Designing a nanobody against a bacterial HIRAN domain-containing protein

Target sequence: MRENYFITITGLNHYYDKVPFEIGRILKIVKEPQNEYDDEAIRVELPYIGTVGYVANSSDTVFKGTISSGRLYDRIGDYAYVQVCFITHSNVIALVLSPKEVEKNSKEEEVQEIVKKLKTMIK

Starting nanobody sequence: EVQLVESGGGLVQPGRSLTLSCAASGFTSSPNVMGWYRQAPGKQRELVAAISDVNAIYADSVKGRFTISRDNAKNSIYLQMNSLRPEDTALYYCAALQLLGKRPQYWGQGTQVTVSS

Predicted structure:
């Protein structure tokens, strides 16, 4: 049985907009308890690039039915992985993966390909 | 061969209801996520609703009127569409995501829903 929560990824305009996101891409999410603005903050990362967004925690930024970072906080360890499911006009929506799903689906070559593209686009 | 087969579309009057069905076959393991998109003429395809093992999500335009459900034994999802409006007129596509598969996303051919007087 799989128990996969949907999350909304937000704050994209402060980083690289939607460029790092593609349906099927696996990204790391990491708790940020020292965050100045939100002690329930969970950042979204891509290897070698760093932060690409945050898990939404406000009802105004959460796509309807996705779990907020605050509600997710106690359901994951210090970090977890998510897979991009949907990219809408306004939102990026991802599914929280189990450790088993991550282990079987890690694709280092695919990550390196996106890192290369982002480096050519970063000013 | 992976197949997603939609059914249940048709012509209905405003305020009425329809239930769409999507049967999935050919997957070696059940898809992690299934959902519905729609595309009206001249518009981009948009997410309507999606469902995982844990929860469902909905576009603002359909929240409170549409309900997605899943029957894992039948490998099927359903979209109960209540209080239909002319703006809901579109080709409705079933979609599936396979986390462990080589292709992350699969599509059905669509079923037409027309809401008109």
């Amino acid at each position: 049985m799989r128990e996969n929560y949907f999350i909304t990824i937000t704050g994209l305009n402060h980083y690289y907009d939607k460029v790092p996101f593609e349906i099927g891409r696996i990204l790391k999410i990491v708790k940020e308890p020292q965050n100045e603005y939100d002690d329930e903050a969970i950042r979204v990362e891509l290897p070698y690039i760093g932060t690409v967004g945050y898990v939404a925690n406000s009802s105004d930024t959460v796509f309807k039915g996705t779990i907020s970072s605050g509600r997710l906080y106690d359901r994951i360890g210090d970090y977890a992985y998510v897979q991009v499911c949907f990219i809408t006009h306004s939102n990026v929506i991802a599914l929280v993966l189990s450790p088993k799903e991550v282990e079987k689906n890690s694709k280092e070559e695919e990550v390196q390909e996106i890192v290369k593209k982002l480096k050519t686009m970063i000013k | 061969e992976v197949q997603l087969v939609e059914s249940g579309g048709g012509l209905v009057q405003p305020g009425r209801s329809l239930t769409l069905s999507c049967a999935a076959s050919g997957f070696t393991s059940s898809p992690n996520v299934m959902g519905w998109y729609r595309q009206a003429p001249g518009k981009q395809r948009e997410l309507v609703a999606a469902i995982s093992d844990v929860n469902a999500i909905y576009a603002d335009s359909v929240k409170g009127r549409f309900t997605i459900s899943r029957d894992n034994a039948k490998n099927s999802i359903y979209l109960q569409m209540n209080s239909l409006r002319p703006e809901d007129t579109a080709l409705y596509y079933c979609a599936a995501l396979q986390l462990l598969g080589k292709r992350p996303q699969y599509w059905g051919q669509g079923t037409q829903v027309t809401v008109s007087s």

In the starting model, the nanobody covers a hydrophobic patch on the target's strands, including F6, C85, F86 and I93. Target loops carrying N4, I23, F63 and K64 border the patch. The binder meets this site with all three of its CDR loops and part of its framework. Numbering runs sequentially along each chain and follows no antibody scheme.

Every structure here, and every gain, loss or tie in binding, is computed rather than measured. Each mutant is made from and compared with the reference, the best design so far, which is initially the starting nanobody. Substitutions are always in the binder.

1. Is V54I predicted to improve or spoil binding to the target? Result: It is predicted to spoil it badly. In the reference, V54 in CDR2 rests against target E3. Isoleucine adds just one methylene group, yet the mutant cannot be placed reliably on the target. Space may be tight here, but the original contact does not explain so large a loss.

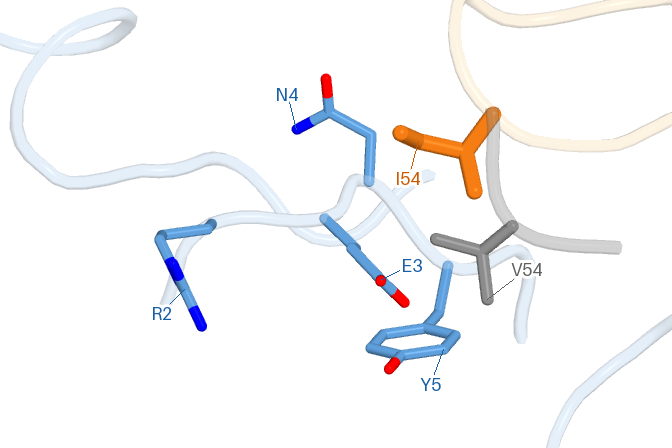
V54I near target E3, N4 and Y5, with the old side chain in gray, the new one in orange and target residues in blue. These views use one predicted model apiece and draw its polar contacts as dashes; the discussion ignores those that don't recur across predictions.

2. What is the computed verdict on V33I+A50R: tighter, looser or the same binding? Result: Much looser in the prediction. V33 in CDR1 touches target F6 and F86, and A50 in CDR2 also lies against that F86. The mutant has no dependable bound arrangement. Burying a long, charged arginine against this hydrophobic patch is plausibly costly, although the larger isoleucine may contribute too.

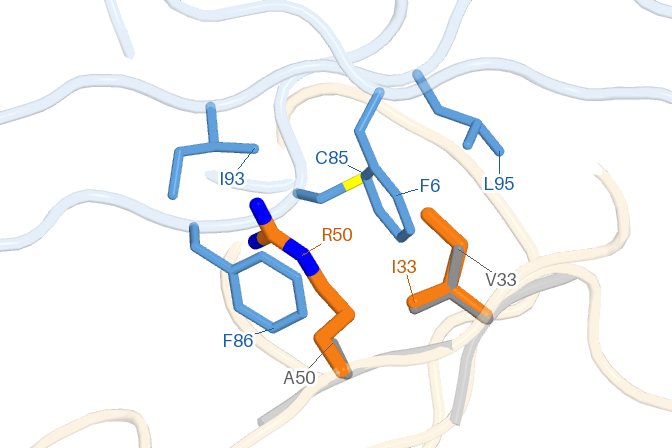
V33I+A50R laid onto the reference pose, with target F6, C85, F86, I93 and L95.

3. Is the S30Y mutant expected to be a stronger binder than the reference? Result: No, it is predicted to be about equivalent. Neither serine nor tyrosine at this CDR1 position keeps a consistent contact with the target, so the added ring appears to find no useful partner. The reference keeps S30.

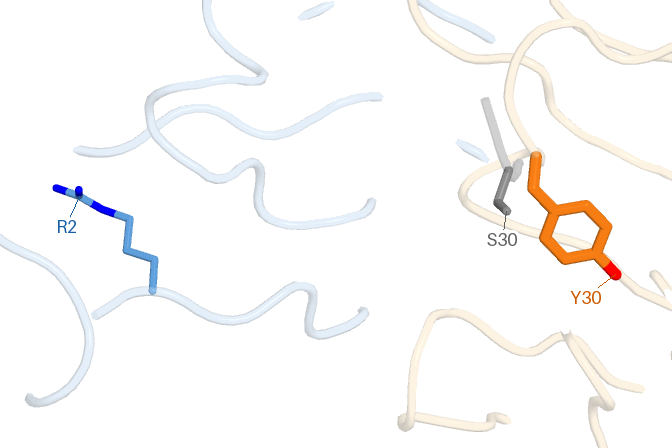
S30Y shown with target R2.

4. Does S52N+Q105R tend to improve or spoil modelled binding? Result: It tends to spoil it. S52 in CDR2 hydrogen-bonds to the backbone of target N4 and touches target F6, while Q105 in CDR3 lies against target I23. The mutant's placement is uncertain. Asparagine may not reproduce the serine's hydrogen-bond geometry, or arginine's charge may suit a nonpolar neighbour poorly.

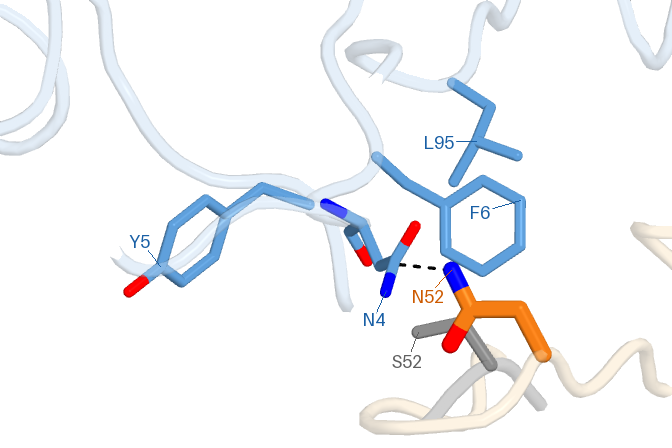
S52N beside target N4, Y5, F6 and L95.

5. Is predicted binding tighter, looser or the same with S30F? Result: Looser. Binder S30 has no lasting contact to lose, yet with phenylalanine the complex is no longer modelled with confidence. Tyrosine, which differs only by a hydroxyl group, is tolerated here, and the contacts do not account for the difference.

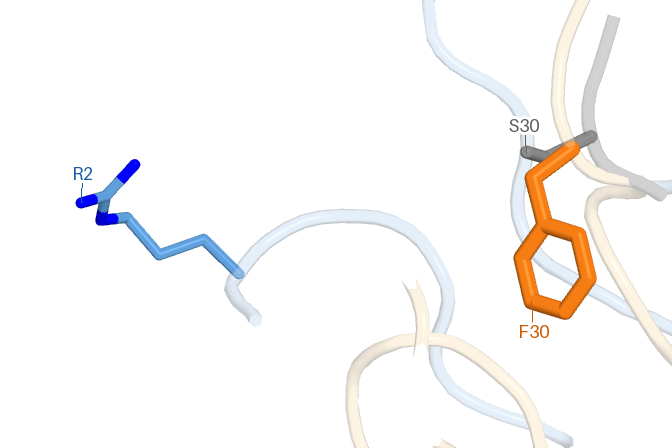
S30F shown with target R2.

6. Does S52L+P104L make a stronger predicted binder than the reference? Result: No, a far weaker one. Leucine lacks the hydroxyl that lets binder S52 hydrogen-bond to the backbone of target N4. P104 in CDR3 only grazes target I23 and G24, but its ring may help shape the loop. No reliable pose emerges, and either substitution could be responsible.

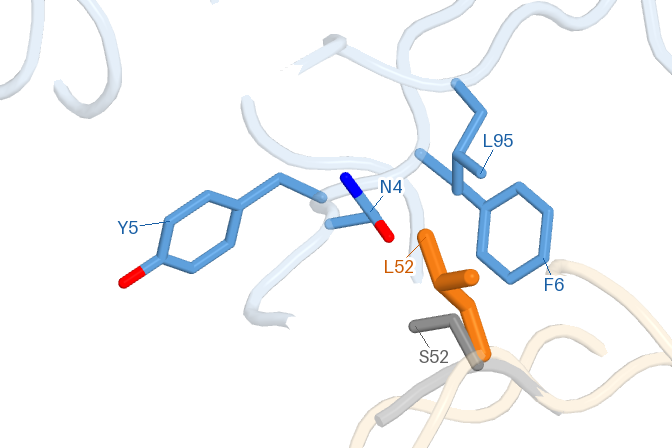
S52L laid onto the reference pose, beside target N4, Y5, F6 and L95.

7. Should V54L+N55G be expected to improve or spoil binding? Result: It is expected to spoil it severely. In CDR2, V54 contacts target E3 and N55 brushes target N4, Y5 and F6. The mutant finds no convincing position on the target. Leucine adds bulk, as isoleucine does at 54, and glycine may make the loop too flexible, but the two effects cannot be separated.

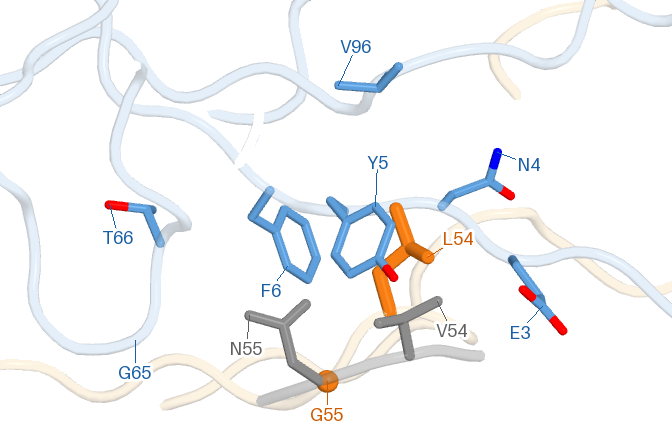
V54L+N55G laid onto the reference pose, near target E3, N4, Y5, F6, G65 and T66.

8. What is the verdict on L99Y+Q105F: tighter, looser or the same modelled binding? Result: Looser. These CDR3 positions begin with L99 against target Q83 and Q105 against target I23. Aromatic rings offer more surface for packing, but they are rigid and need room. A poor fit is possible, though the mutant's pose is too uncertain to show where.

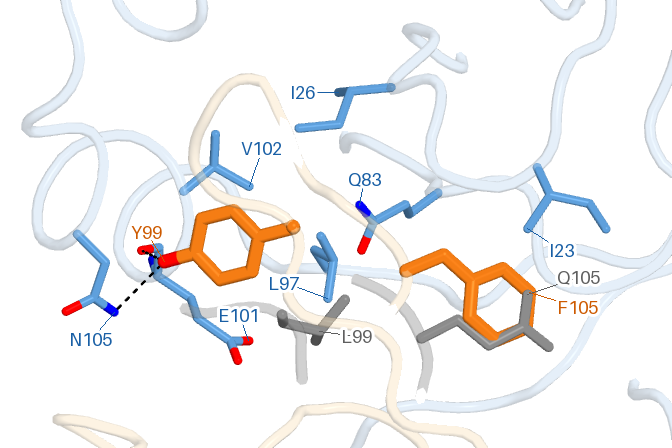
L99Y+Q105F with target I23, I26, Q83, L97 and nearby residues.

9. Is the Y58E+L99T mutant computed to bind more strongly than the reference? Result: No, about equally. Position 58 in CDR2 hydrogen-bonds to target K64 backbone to backbone, and glutamate preserves that bond. Threonine at binder position 99 still meets target Q83, as leucine does. The surviving contacts probably explain the tie, and neither substitution is kept.

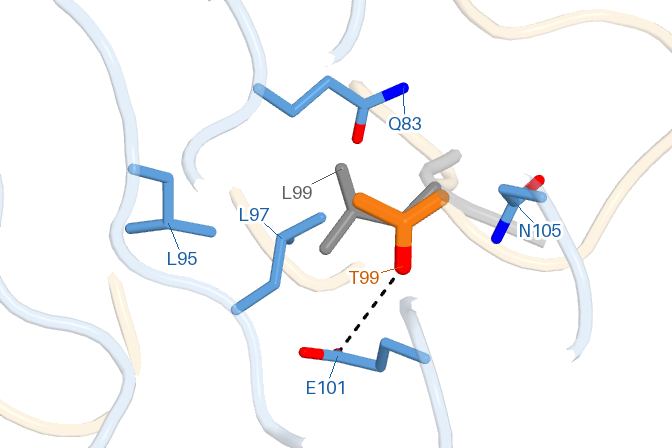
L99T near target Q83, L95, L97, E101 and N105.

10. Does I57P tend to improve or spoil predicted binding? Result: It spoils it greatly. I57 in CDR2 nestles among target F6, K64, G65, T66, F86 and I93, and with proline there is no trustworthy model of the complex. Proline probably fills this space less well, and it may distort the adjacent backbone that bonds to target K64.

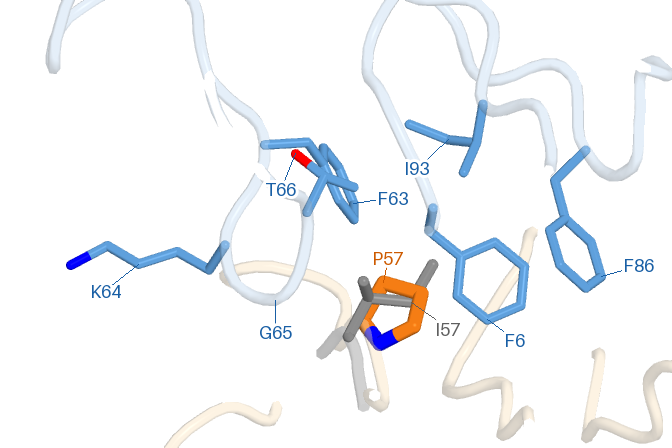
I57P among target F6, F63, K64, G65, T66, F86 and I93.

11. Does S52H+G101A give tighter, looser or the same computed binding? Result: Tighter. Binder H52 gives up the serine's hydrogen bond but packs against target N4, F6 and L95. In CDR3, G101 only skims target K107, and A101 has no consistent contact. Elsewhere, binder L100 gains contact with target I26, and binder P104 with target G24. The histidine's broader packing is a plausible cause, though this pair does not isolate it. The mutant becomes the reference.

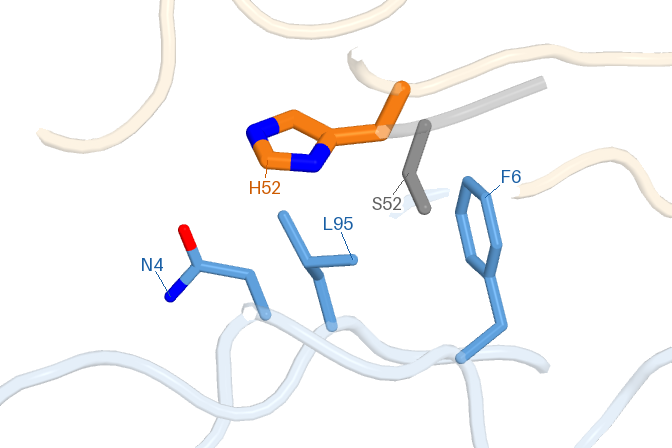
S52H beside target N4, F6 and L95.

12. Is Y58Q+L97F predicted to bind more strongly than the reference? Result: No, far more weakly. Binder L97 in CDR3 sits against target C85 and F86, while binder Y58 makes the backbone bond to target K64. The mutant cannot be positioned with confidence. Since that bond survives with glutamate at 58, crowding by phenylalanine is the likelier explanation, but it is unproven.

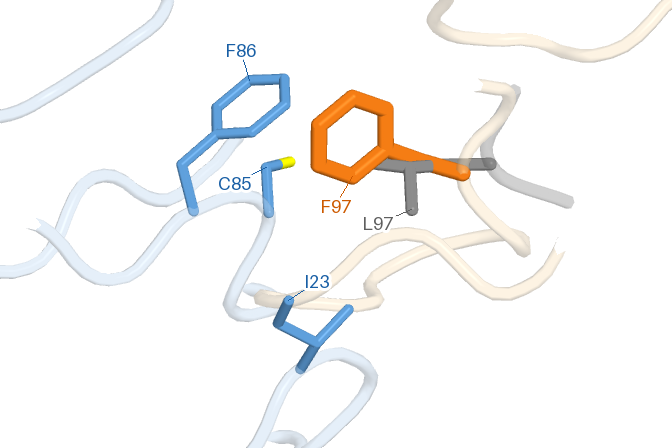
L97F laid onto the reference pose, with target I23, C85 and F86.

13. Is A50L expected to improve or spoil binding? Result: It is expected to spoil it badly. The small methyl group of binder A50 meets target F86, and the leucine mutant has no credible pose. Both arginine and leucine at this position accompany large losses, which suggests a lack of room even for a hydrophobic side chain.

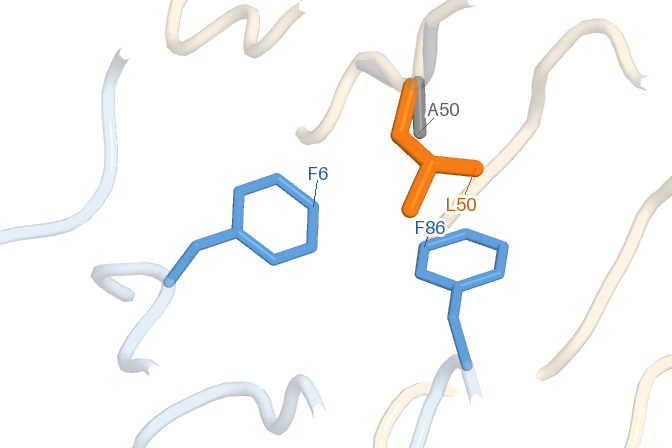
A50L laid onto the reference pose, beside target F6 and F86.

14. What is the prediction for A59G: tighter, looser or the same binding? Result: Looser. A59 in CDR2 rests on target F63, which glycine hardly reaches. Binder V33 also loses target F6, binder L47 loses target F63, and binder Y58 loses its backbone bond to target K64. New contacts appear, binder L100 with target V102 and a salt bridge from binder K102 to target E110, but do not compensate. The alanine's methyl group may help seat this whole stretch.

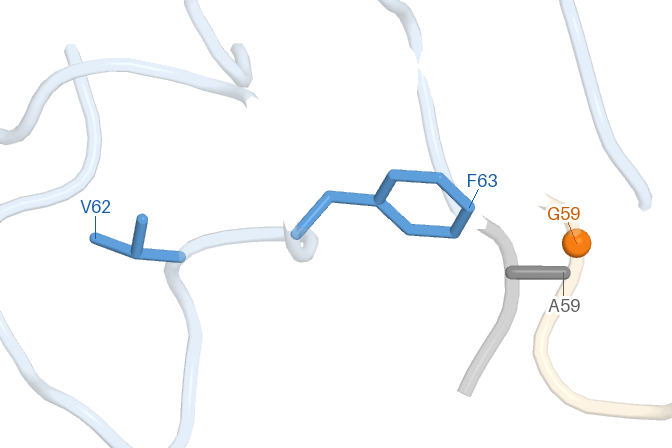
A59G beside target V62 and F63.

15. Is Y58Q+L100I a stronger modelled binder than the reference? Result: No, roughly equivalent. Binder Q58 keeps the backbone bond to target K64 and adds packing against it. In CDR3, L100 contacts target I26, Q83, L97 and N105, with a hydrogen bond from its backbone to that Q83, whereas I100 only brushes target Q83, E101 and N105. A gain and a loss may cancel. The reference is unchanged.

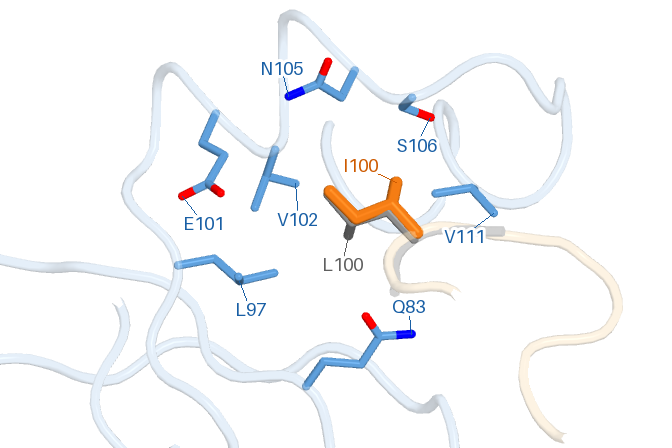
L100I near target Q83, L97, E101, V102 and N105.

16. Does I57A+L99Y tend to improve or spoil computed binding? Result: It spoils it severely. Alanine removes most of the binder I57 side chain that reaches target F6, G65, T66, F86 and I93. Tyrosine replaces binder L99, which now touches target Q83, C85 and L95. No dependable pose remains. A cavity at 57 is a reasonable explanation, but L99Y also appears in an earlier losing pair and may share the blame.

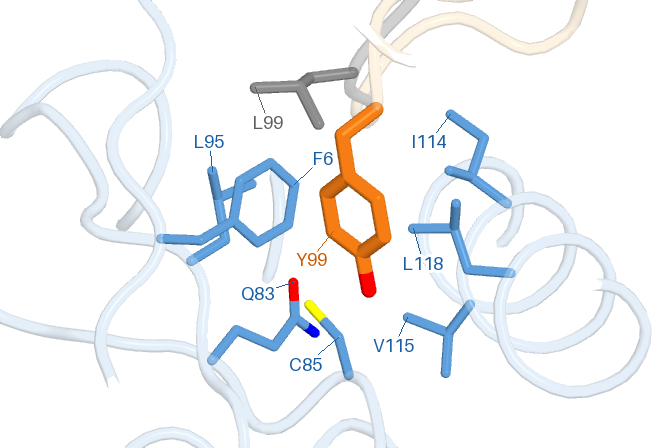
L99Y with target F6, Q83, C85, L95 and nearby residues.

17. Is modelled binding tighter, looser or the same with L97V? Result: Tighter. Binder V97 keeps the leucine's contacts with target C85 and F86 and adds target I23. A shorter, beta-branched side chain seems to fit this hydrophobic spot better, consistent with the loss in the pair containing phenylalanine here. L97V joins S52H+G101A in the reference.

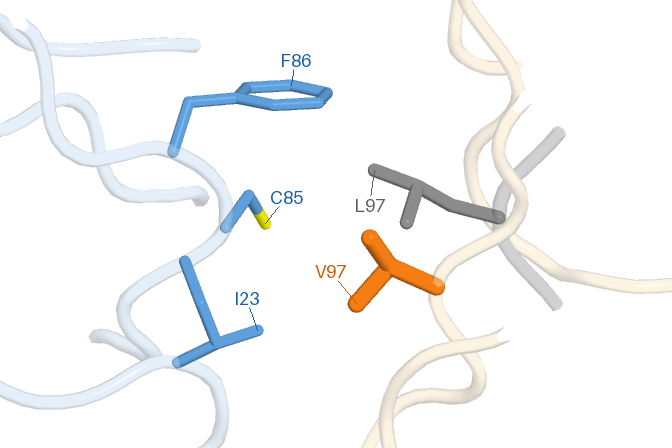
L97V beside target I23, C85 and F86.

18. Is the H52S mutant predicted to be a stronger binder than the reference? Result: No, weaker. In this reference, binder H52 touches target N4, F6 and L95 and hydrogen-bonds to target E101. Serine keeps target F6 and regains its bond to the target N4 backbone, but reaches neither L95 nor E101 of the target, and binder N55 loses its own bond to that backbone. New contacts of binder V33 with target L95, and binder V54 with target N4 and Y5, do not make up the difference. This reversal isolates a benefit of histidine, which stays.

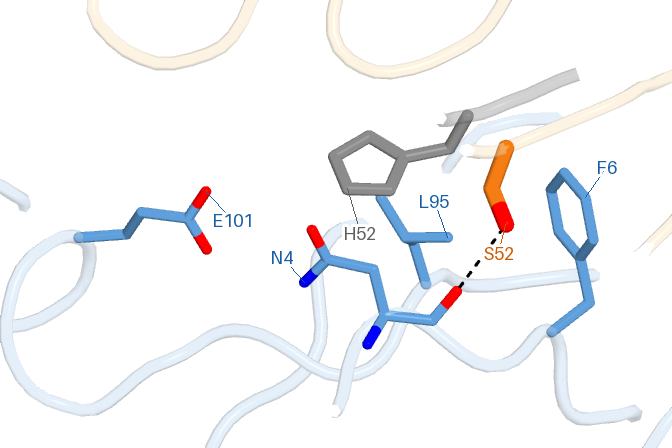
H52S beside target N4, F6, L95 and E101.

19. Is Y58W+L100F predicted to improve or spoil binding? Result: It is predicted to improve it. Binder W58 retains the backbone bond to target K64 and adds packing against target K64 and G65, while binder D60 also gains packing on that lysine. Binder F100 keeps the leucine's contacts with target I26 and N105 and its backbone bond to target Q83, and trades target V111 for target L97, E101 and V102. Both larger side chains appear to cover more surface, though neither can be credited alone. Both are kept.

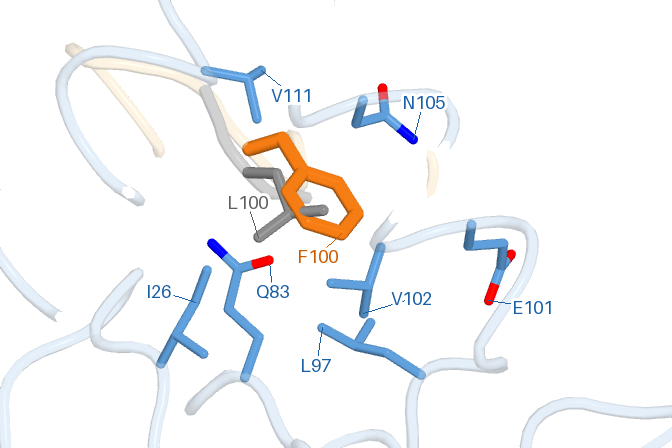
L100F among target I26, Q83, L97, E101, V102, N105 and V111.

The best design overall is S52H+Y58W+L97V+L100F+G101A. It is predicted to bind far better than the starting nanobody, and its interface is modelled with moderate confidence.

Final nanobody sequence: EVQLVESGGGLVQPGRSLTLSCAASGFTSSPNVMGWYRQAPGKQRELVAAIHDVNAIWADSVKGRFTISRDNAKNSIYLQMNSLRPEDTALYYCAAVQLFAKRPQYWGQGTQVTVSS

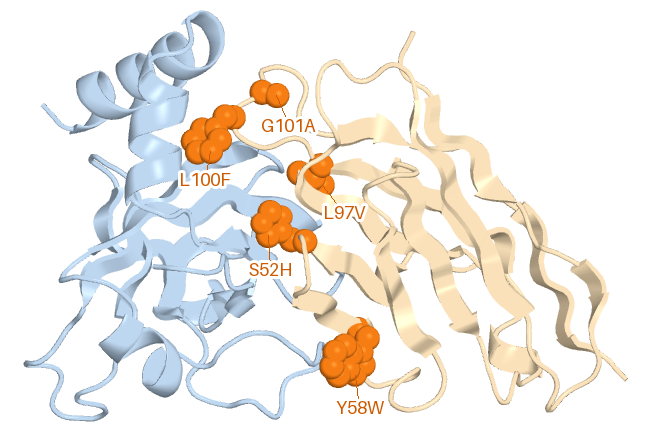
The whole final complex, with the target in pale blue, the binder in pale orange and side chains that differ from the start as orange spheres.

What does this target want from a binder? The predictions favor a close hydrophobic fit around target F86, supplied by binder V33, Y37, L47, A50, I57 and V97. Size matters in this core: alanine suits 50, isoleucine fills 57, and valine does better than leucine at 97. Beside it, they favor histidine at binder position 52, spanning target N4, F6 and L95, and alanine at 59 against target F63.

Toward the edges, the favored design makes backbone hydrogen bonds from binder 58 and 60 to target K64 and V62, respectively, and a salt bridge from binder D60 to that lysine. The bond at 58 survives several side chains, and tryptophan there together with phenylalanine at 100 gives the best predicted result.

The predictions disfavor bulk at binder position 50, proline at 57, glycine at 59, isoleucine at 54 and, for unclear reasons, phenylalanine at 30. Leucine at 54, asparagine or leucine at 52, alanine at 57, phenylalanine at 97, tyrosine at 99 and replacements of Q105 also warrant caution, although the evidence against them comes only from paired substitutions.